# Interface edits in a nanobody designed against a DUF2442 protein

The target was a DUF2442 domain-containing protein from the PVC group.

Target sequence, possibly a single domain: MNYDVVTVEHVDGLRLKLSFADGASGEVDFKPFIDKGGVFSVLLDVEQFKLYSIDPDWNTITWNDGELDIAPETLYFEATGAWPNKEQILNVAETPPEYGSSSSK

Starting nanobody, numbered sequentially rather than by an antibody scheme: QVQLVESGGGLVQAGGSLRLSCAASGISISGYSMGWYRQAPGKERELVAGITPLNGNTYYADSVKGRFTISRDNAKNTVYLQMNSLKPEDTAVYYCAALPLLRRGDDYWGQGTQVTVSS

Computed backbone of the complex, before any changes:
Amino acid sequence: MNYDVVTVEHVDGLRLKLSFADGASGEVDFKPFIDKGGVFSVLLDVEQFKLYSIDPDWNTITWNDGELDIAPETLYFEATGAWPNKEQILNVAETPPEYGSSSSK
Amino acid sequence: QVQLVESGGGLVQAGGSLRLSCAASGISISGYSMGWYRQAPGKERELVAGITPLNGNTYYADSVKGRFTISRDNAKNTVYLQMNSLKPEDTAVYYCAALPLLRRGDDYWGQGTQVTVSS
Repeated sequence: MNYDVVTVEHVDGLRLKLSFADGASGEVDFKPFIDKGGVFSVLLDVEQFKLYSIDPDWNTITWNDGELDIAPETLYFEATGAWPNKEQILNVAETPPEYGSSSSK
Repeated sequence: QVQLVESGGGLVQAGGSLRLSCAASGISISGYSMGWYRQAPGKERELVAGITPLNGNTYYADSVKGRFTISRDNAKNTVYLQMNSLKPEDTAVYYCAALPLLRRGDDYWGQGTQVTVSS
């Protein structure tokens, strides 16, 4: 996908610099999210925050053995300011869902 | 329990303005990309405007750029859509949506609010 994460670099604090499969790049400050507490409060410690990895199946940032991973579309939008265009993904298929079909998650 | 409750819809003449509100409970909108979608009868639902949780980046569909403004108030847990210079083609049900920053989180949708623009 064009919004797959390719590289991740720690900048400072709770900020990462990301590059994506389409060649775009940008920085994201995770502090506003992590400040909300709960299971994420461990990441307020920068040494824990720096233990990120790129999930090979989802091509997005993950912490805590995959328990905390970021939606790749939202990450791309955050970093670049460009919407990844879910409609463009749907346009590749060009076939609308079968009428009356149920949504499954 | 998560709820997104839209308000502010109604009947307005072309050229007029409306402000939609989406009050969230059961989630903090600071962890979600918030969006406004609309669906006219017989048409597919379309993304109208969106705003990111961290950097506050905004997106607008071409058909509404310069006329609509999305904003968020994290303290009130509420997202707004200011709609100016309304046209009959803006007539639709408008839905608030919350798309999680976390990959495994759930999407949430409001029940919608009707906007009708008369000529």

All structures and binding outcomes here were predicted by computer, not measured.

## 1. Positions 52 and 103

The binder's Thr52 was changed to Arg and Arg103 to Lys. In CDR2, Thr52 had touched target Phe77 and Glu78, hydrogen-bonding to the latter. In CDR3, Arg103 had contacted target Trp58, Ala71 and Pro72 and held Asp69 through a salt bridge and backbone hydrogen bond.

Predicted affinity fell relative to the template, meaning the best design so far, which was kept unless a variant surpassed it. No reliable pose emerged. Arginine may have crowded position 52, or lysine may have replaced the flat guanidinium group poorly.

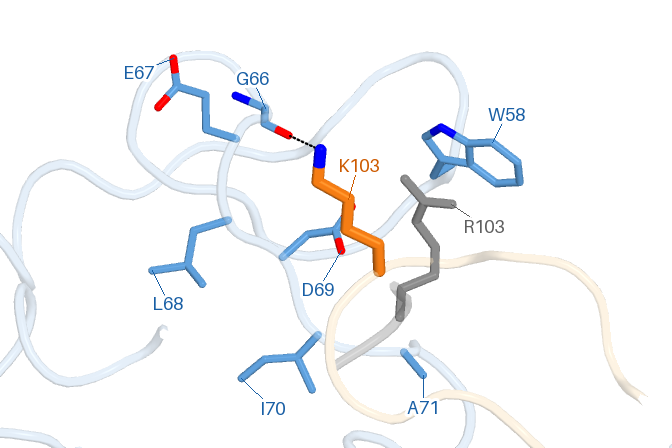
Arg103 to Lys near target Trp58, Asp69 and Ala71, with the old side chain gray, the new one orange and target residues blue. In every panel, a dashed line is a polar contact in that particular model; the text goes by what most predictions agree on, which may be fewer bonds.

## 2. Positions 52 and 54

Thr52, the partner of target Glu78, was changed to Asn, and Leu54 to Lys. Leu54, also in CDR2, had rested against target Phe30, Pro32, Phe33 and Glu78, with a backbone hydrogen bond to Glu78.

With these edits, modelled binding appeared diminished. The pose was uncertain, but a charge would plausibly be unwelcome among those nonpolar rings.

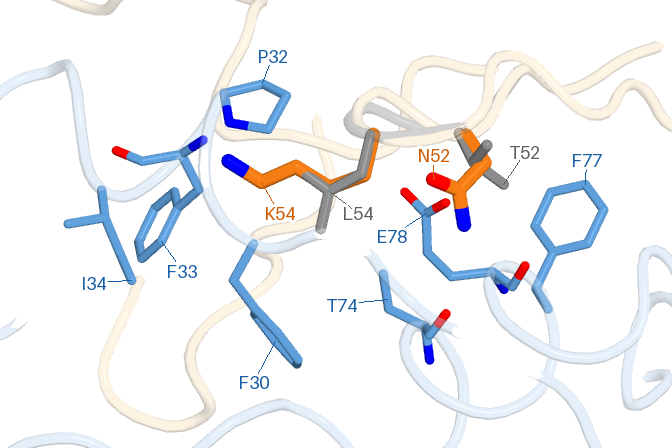
Leu54 to Lys and Thr52 to Asn, overlaid on the template's pose near target Phe30, Phe33 and Glu78.

## 3. Positions 30 and 52

Ser30 to Glu, at a CDR1 residue that had hydrogen-bonded to target Lys36, accompanied Thr52 to Asn beside target Glu78.

The variant was predicted to bind more loosely and could not be placed with confidence. Glutamate could in principle pair with Lys36, so suspicion fell on Asn52, shared with variant 2, although neither edit was isolated.

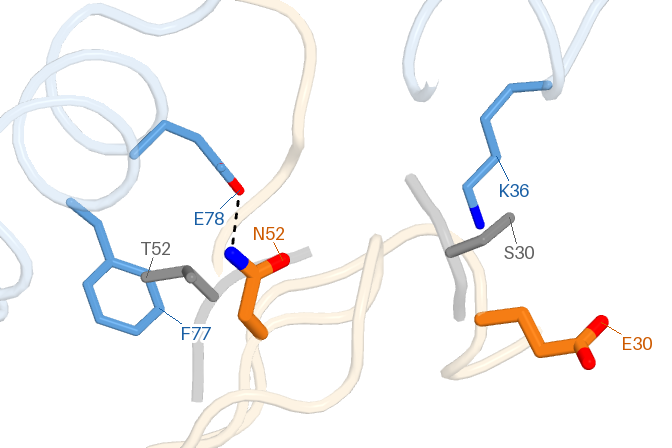
Thr52 to Asn and Ser30 to Glu with target Lys36, Phe77 and Glu78.

## 4. Positions 54 and 103

Leu54 to Trp altered the contact with target Phe30 and Phe33, and Arg103 to Met altered the partner of target Asp69.

Computed affinity dropped below the template's, and the binding geometry was unresolved. Methionine cannot form a salt bridge, and tryptophan may have been too bulky for leucine's space.

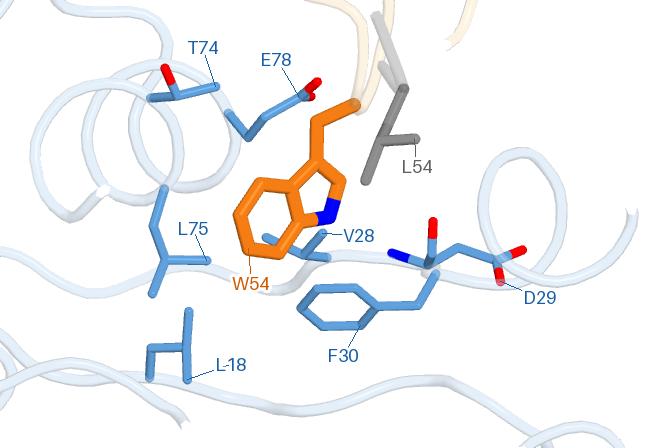
Leu54 to Trp, overlaid on the template's pose near target Val28, Phe30 and Glu78.

## 5. Position 52

Thr52 to Val was tested alone, at the hydrogen bond to target Glu78.

Binding appeared weakened in the prediction, which gave no dependable pose. Valine nearly matches threonine in shape but has a methyl in place of the hydroxyl, suggesting that the hydrogen bond mattered.

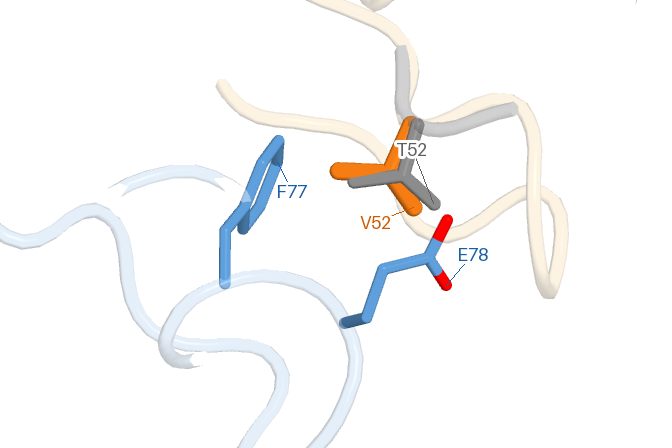
Thr52 to Val, overlaid on the template's pose beside target Phe77 and Glu78.

## 6. Positions 54 and 102

Leu54 was changed to Asn and CDR3 Leu102 to Val. Both leucines had touched target Phe33, with Leu102 also reaching Phe40.

This binder was expected to be looser than the template, and its placement was unclear. One edit added polarity and the other shortened a side chain, so either could have reduced hydrophobic contact.

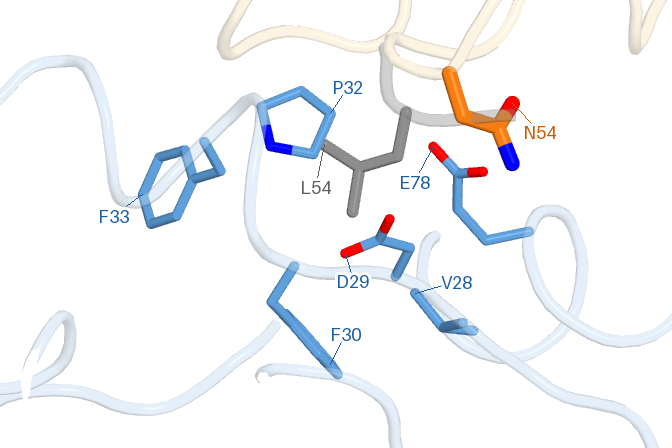
Leu54 to Asn, overlaid on the template's pose near target Phe30, Pro32 and Phe33.

## 7. Positions 57 and 103

Asn57 to Gly was combined with Arg103 to Tyr. Asn57, in CDR2, had hydrogen-bonded to the backbone of target Phe77 and Glu78 and touched Gly81, while Arg103 had paired with target Asp69.

Predicted affinity declined, without a trustworthy pose. Losing the charge opposite Asp69 was a plausible cause, though glycine may also have made CDR2 more flexible.

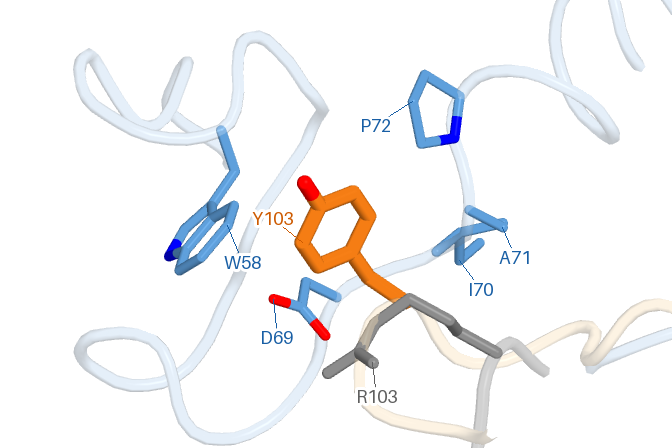
Arg103 to Tyr with target Trp58, Asp69 and Pro72.

## 8. Positions 52 and 106

Thr52, beside target Phe77 and Glu78, was changed to Ser. Asp106, a CDR3 residue without steady target contact, was changed to Phe.

With this pair, modelled binding appeared enhanced, and the variant became the template. Ser52 kept threonine's contacts, including the hydrogen bond, while Phe106 had no lasting partner on the target. A smaller hydroxyl side chain may have fitted more easily, or Phe106 may have influenced its loop; the contacts did not distinguish these possibilities.

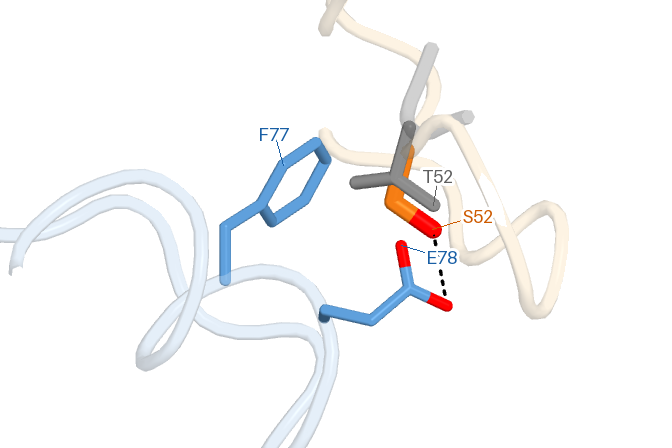
Thr52 to Ser with target Phe77 and Glu78.

## 9. Positions 101 and 102

In CDR3, Leu101 was changed to Arg and Leu102 to Trp. Leu101 had lain against target Phe33, Ile70 and Thr74, with a backbone hydrogen bond to Ala71. Leu102 had met target Phe33 and Phe40.

The variant was predicted to bind far more loosely, and no credible pose was found. Added charge and bulk probably suited this largely nonpolar patch poorly.

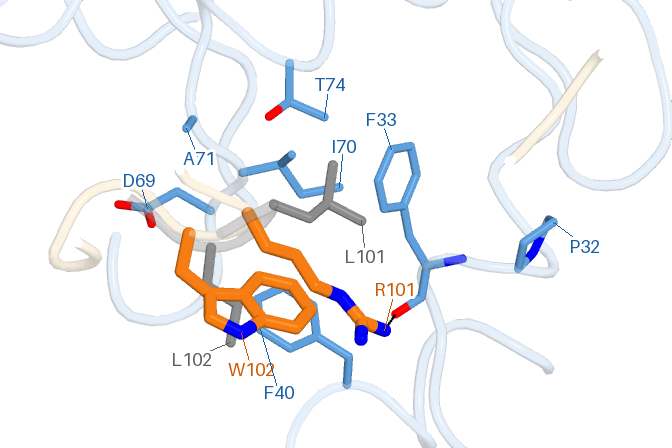
Leu101 to Arg and Leu102 to Trp near target Phe33, Phe40 and Ile70.

## 10. Position 31

Gly31 to Phe placed a ring at a CDR1 position that had no consistent target contact.

Computed affinity stayed about level, so the edit was not adopted. Phe31 met target Lys36 and Phe40, and the pose shifted. The binder's Ser33 and Tyr37 reached target Trp83, and its Asp107 formed a salt bridge with target Lys86, but Leu102 left target Phe33. Gains and losses may have cancelled.

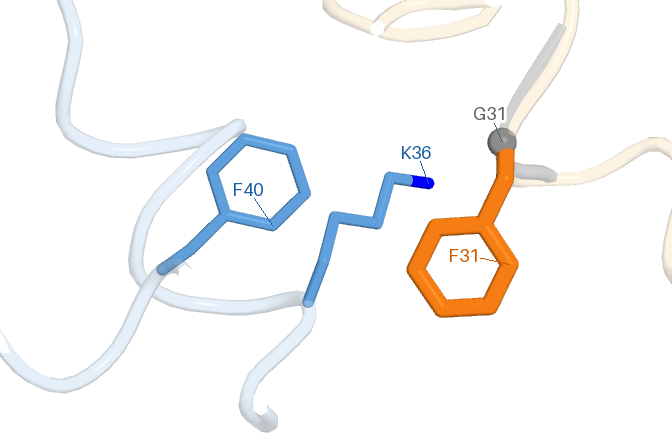
Gly31 to Phe near target Lys36 and Phe40, with the template overlaid on the new pose.

## 11. Positions 52 and 53

Ser52 was changed to Tyr and Pro53 to Gln. These CDR2 neighbors had contacted the same target helix, Ser52 at Phe77 and Glu78 and Pro53 at Thr74.

Modelled binding appeared greatly diminished, with no settled pose. Tyrosine's hydroxyl probably sat too far out to replace serine's, and removing proline may have relaxed the loop.

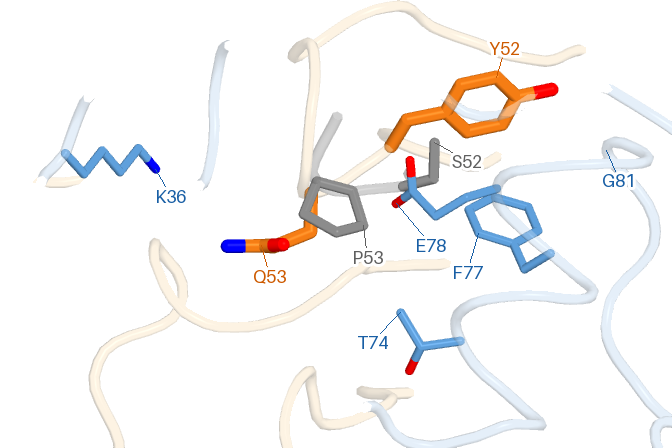
Ser52 to Tyr and Pro53 to Gln near target Thr74, Phe77 and Glu78.

## 12. Positions 51 and 59

Ile51 to Thr and Tyr59 to Arg both lay in CDR2. Ile51 had only grazed target Phe77, whereas Tyr59 had leaned on Phe77 and Trp83.

Much looser binding was predicted, and the variant could not be positioned reliably. Lost aromatic packing was a likely cause, although Ile51 may have supported the binder's own fold.

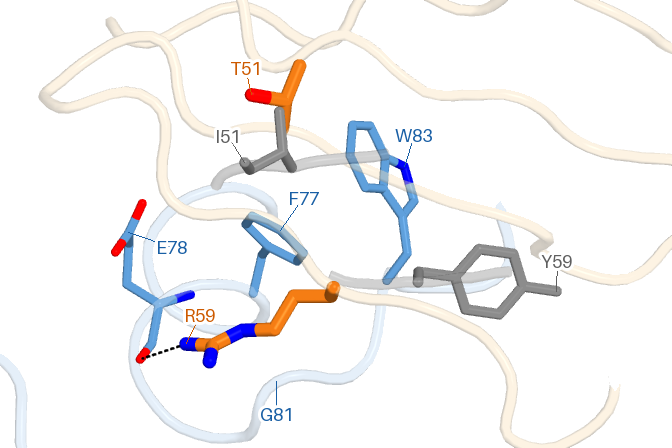
Tyr59 to Arg and Ile51 to Thr near target Phe77 and Trp83.

## 13. Positions 57 and 100

Asn57 was changed to Asp and CDR3 Pro100 to Ser. Asn57 had bonded to the backbone of target Phe77 and Glu78, and the Pro100 backbone to target Thr74.

Predicted affinity fell sharply, and the pose was indeterminate. Aspartate may have been repelled by Glu78 and nearby carbonyl oxygens, or serine may have left CDR3 less rigid.

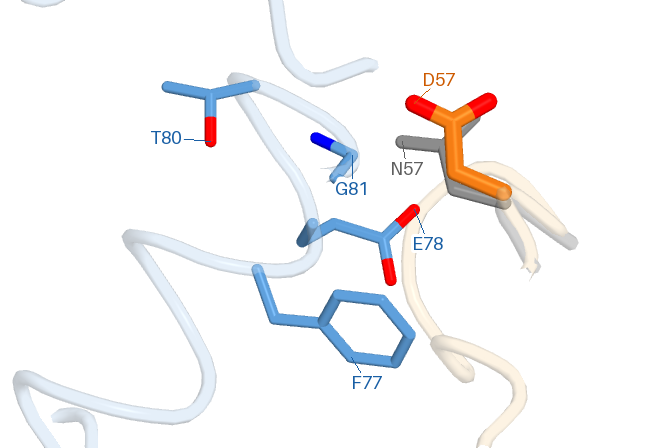
Asn57 to Asp, overlaid on the template's pose near target Phe77, Glu78 and Gly81.

## 14. Positions 55 and 57

In CDR2, Asn55 was changed to Gln and Asn57 to Ile. Both had hydrogen-bonded to target Glu78, and Asn57 also to the Phe77 backbone.

With both edits, binding appeared stronger in the model, and this variant became the template. Gln55 kept the earlier bonds, added hydrogen bonds to the target's Asp29 backbone and Glu78 side chain, and touched Val28. Ile57 merely brushed the target. Elsewhere, the binder's Ser33 met target Phe77 and Trp83, and framework Tyr37 hydrogen-bonded to Trp83. Glutamine's longer reach may have helped, but it was not tested alone. Asn57's hydrogen bonds were evidently dispensable here.

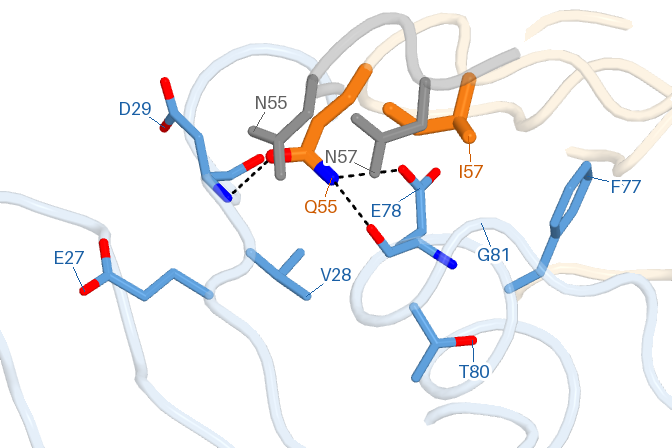
Asn55 to Gln and Asn57 to Ile near target Val28, Asp29, Phe77 and Glu78.

## 15. Position 52

Ser52 to Arg was tested alone, replacing the hydroxyl bonded to target Glu78.

The binder was predicted to be far looser, with no convincing pose. Although arginine complements glutamate in charge, there was probably too little room for it.

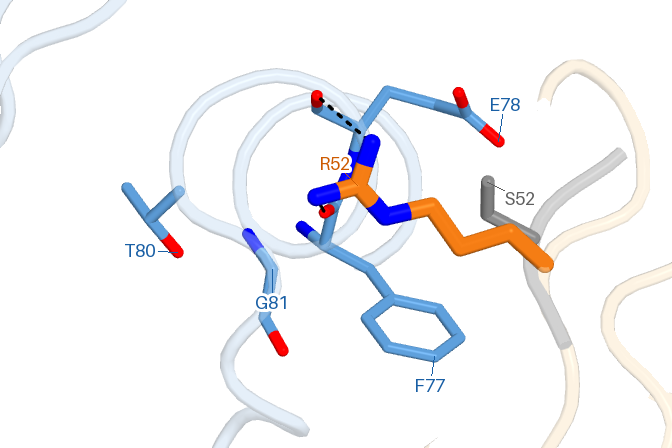
Ser52 to Arg with target Phe77, Glu78 and Gly81.

## 16. Positions 52 and 59

Ser52, bonded to target Glu78, was changed to Ile. Tyr59, which had covered target Phe77 and Trp83, was changed to Asn.

Computed affinity dropped steeply, and the docking was uncertain. Loss of either the small hydroxyl side chain or the aromatic ring could have been responsible.

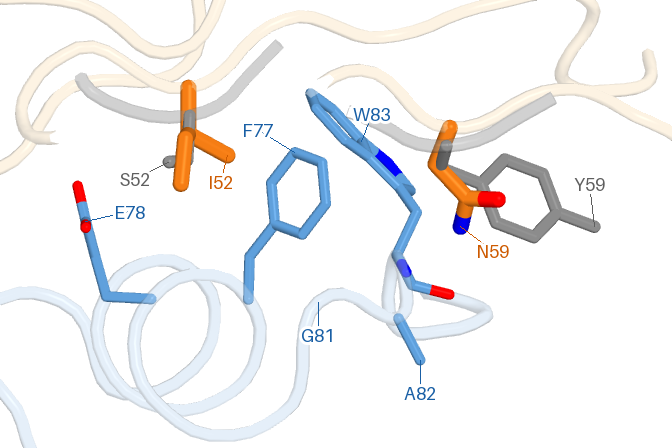
Ser52 to Ile and Tyr59 to Asn near target Phe77, Glu78 and Trp83.

## 17. Positions 54 and 102

Leu54 was changed to Pro and Leu102 to Val. In this template, Leu54 had touched target Phe33 and bonded to Glu78 through its backbone, while Leu102 had touched target Phe33 and Phe40.

Predicted binding appeared much diminished, and no pose was well supported. Proline lacks a backbone NH to donate to glutamate, and valine may have been too short.

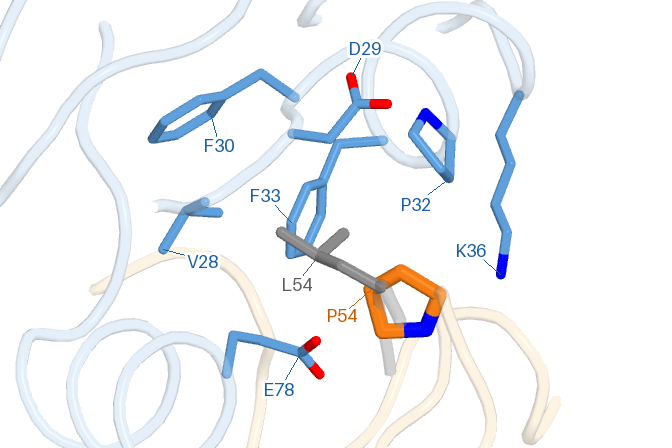
Leu54 to Pro near target Phe30, Phe33 and Glu78.

## 18. Positions 52 and 101

Ser52, beside target Phe77 and Glu78, was returned to Thr, and Leu101 was changed to Val. Leu101 had touched target Phe33 and Thr74, with a backbone bond to Ala71.

The variant was expected to bind far more loosely. Yet both positions kept their contacts, Val101 also touched target Ile70, and the only loss was between the binder's Leu102 and target Phe33. The contacts did not explain so large a decline.

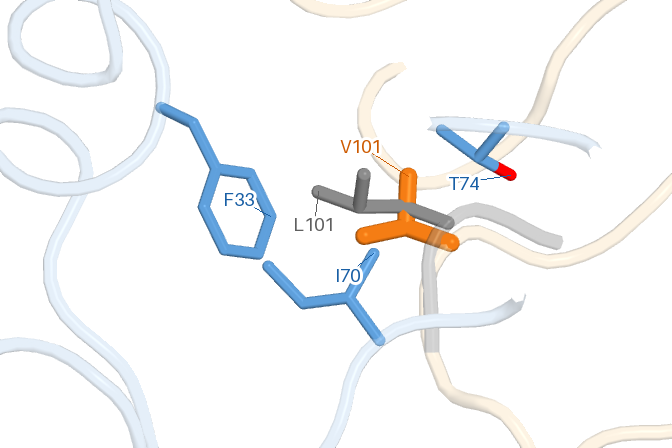
Leu101 to Val with target Phe33, Ile70 and Thr74.

## 19. Position 31

Gly31 to Phe was tested again, now alongside Gln55 and Ile57. The glycine still had no steady target contact.

Predicted affinity rose, and the edit was adopted. Phe31 lay against target Lys36 and Phe40. Lys36 also gained a hydrogen bond to the binder's Ser30 backbone and contact with Leu101, while Leu102 lost target Phe33. The ring probably added useful nonpolar contact, and the contrast with variant 10 suggested that its benefit depended on the CDR2 background.

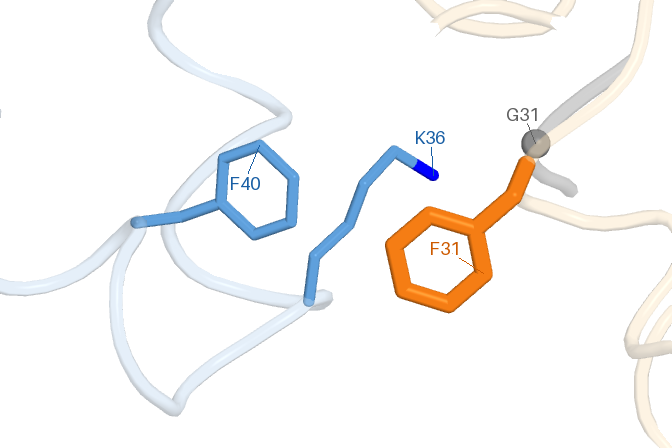
Gly31 to Phe with target Lys36 and Phe40.

## Final design and the target's preferences

Variant 19 was the best overall, carrying Gly31 to Phe, Thr52 to Ser, Asn55 to Gln, Asn57 to Ile and Asp106 to Phe. It was predicted to bind far better than the starting nanobody, with moderate confidence in the interface.

Final sequence: QVQLVESGGGLVQAGGSLRLSCAASGISISFYSMGWYRQAPGKERELVAGISPLQGITYYADSVKGRFTISRDNAKNTVYLQMNSLKPEDTAVYYCAALPLLRRGFDYWGQGTQVTVSS

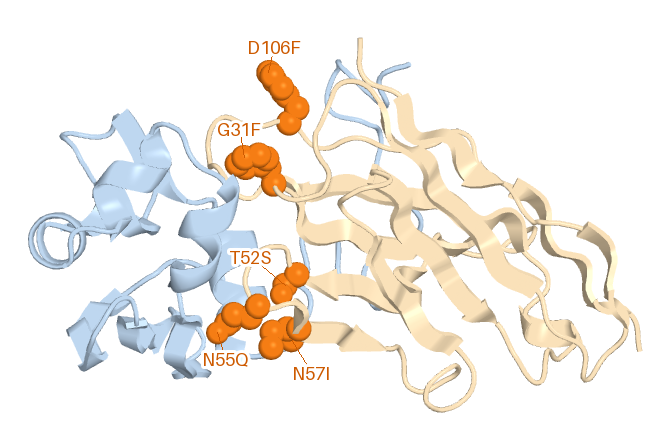
The final complex, with the target pale blue, the binder pale orange and side chains that differ from the start as orange spheres.

Around target Glu78, the predictions favored a small hydroxyl side chain at binder position 52, with serine in the best design, and Gln55 paired with Ile57. Against target Phe30, Phe33, Lys36 and Phe40, they favored nonpolar side chains: leucines at 54, 101 and 102 and, once CDR2 had been edited, phenylalanine at 31. They also supported keeping aromatic Tyr59 against target Phe77 and Trp83, and positively charged Arg103 opposite target Asp69.

The clearest choices to avoid were valine and arginine at 52, each disfavored on its own. The predictions also argued against replacing the leucines, Tyr59, Arg103, Pro53 or Pro100, and against glycine or aspartate at 57, although that evidence came only from paired edits.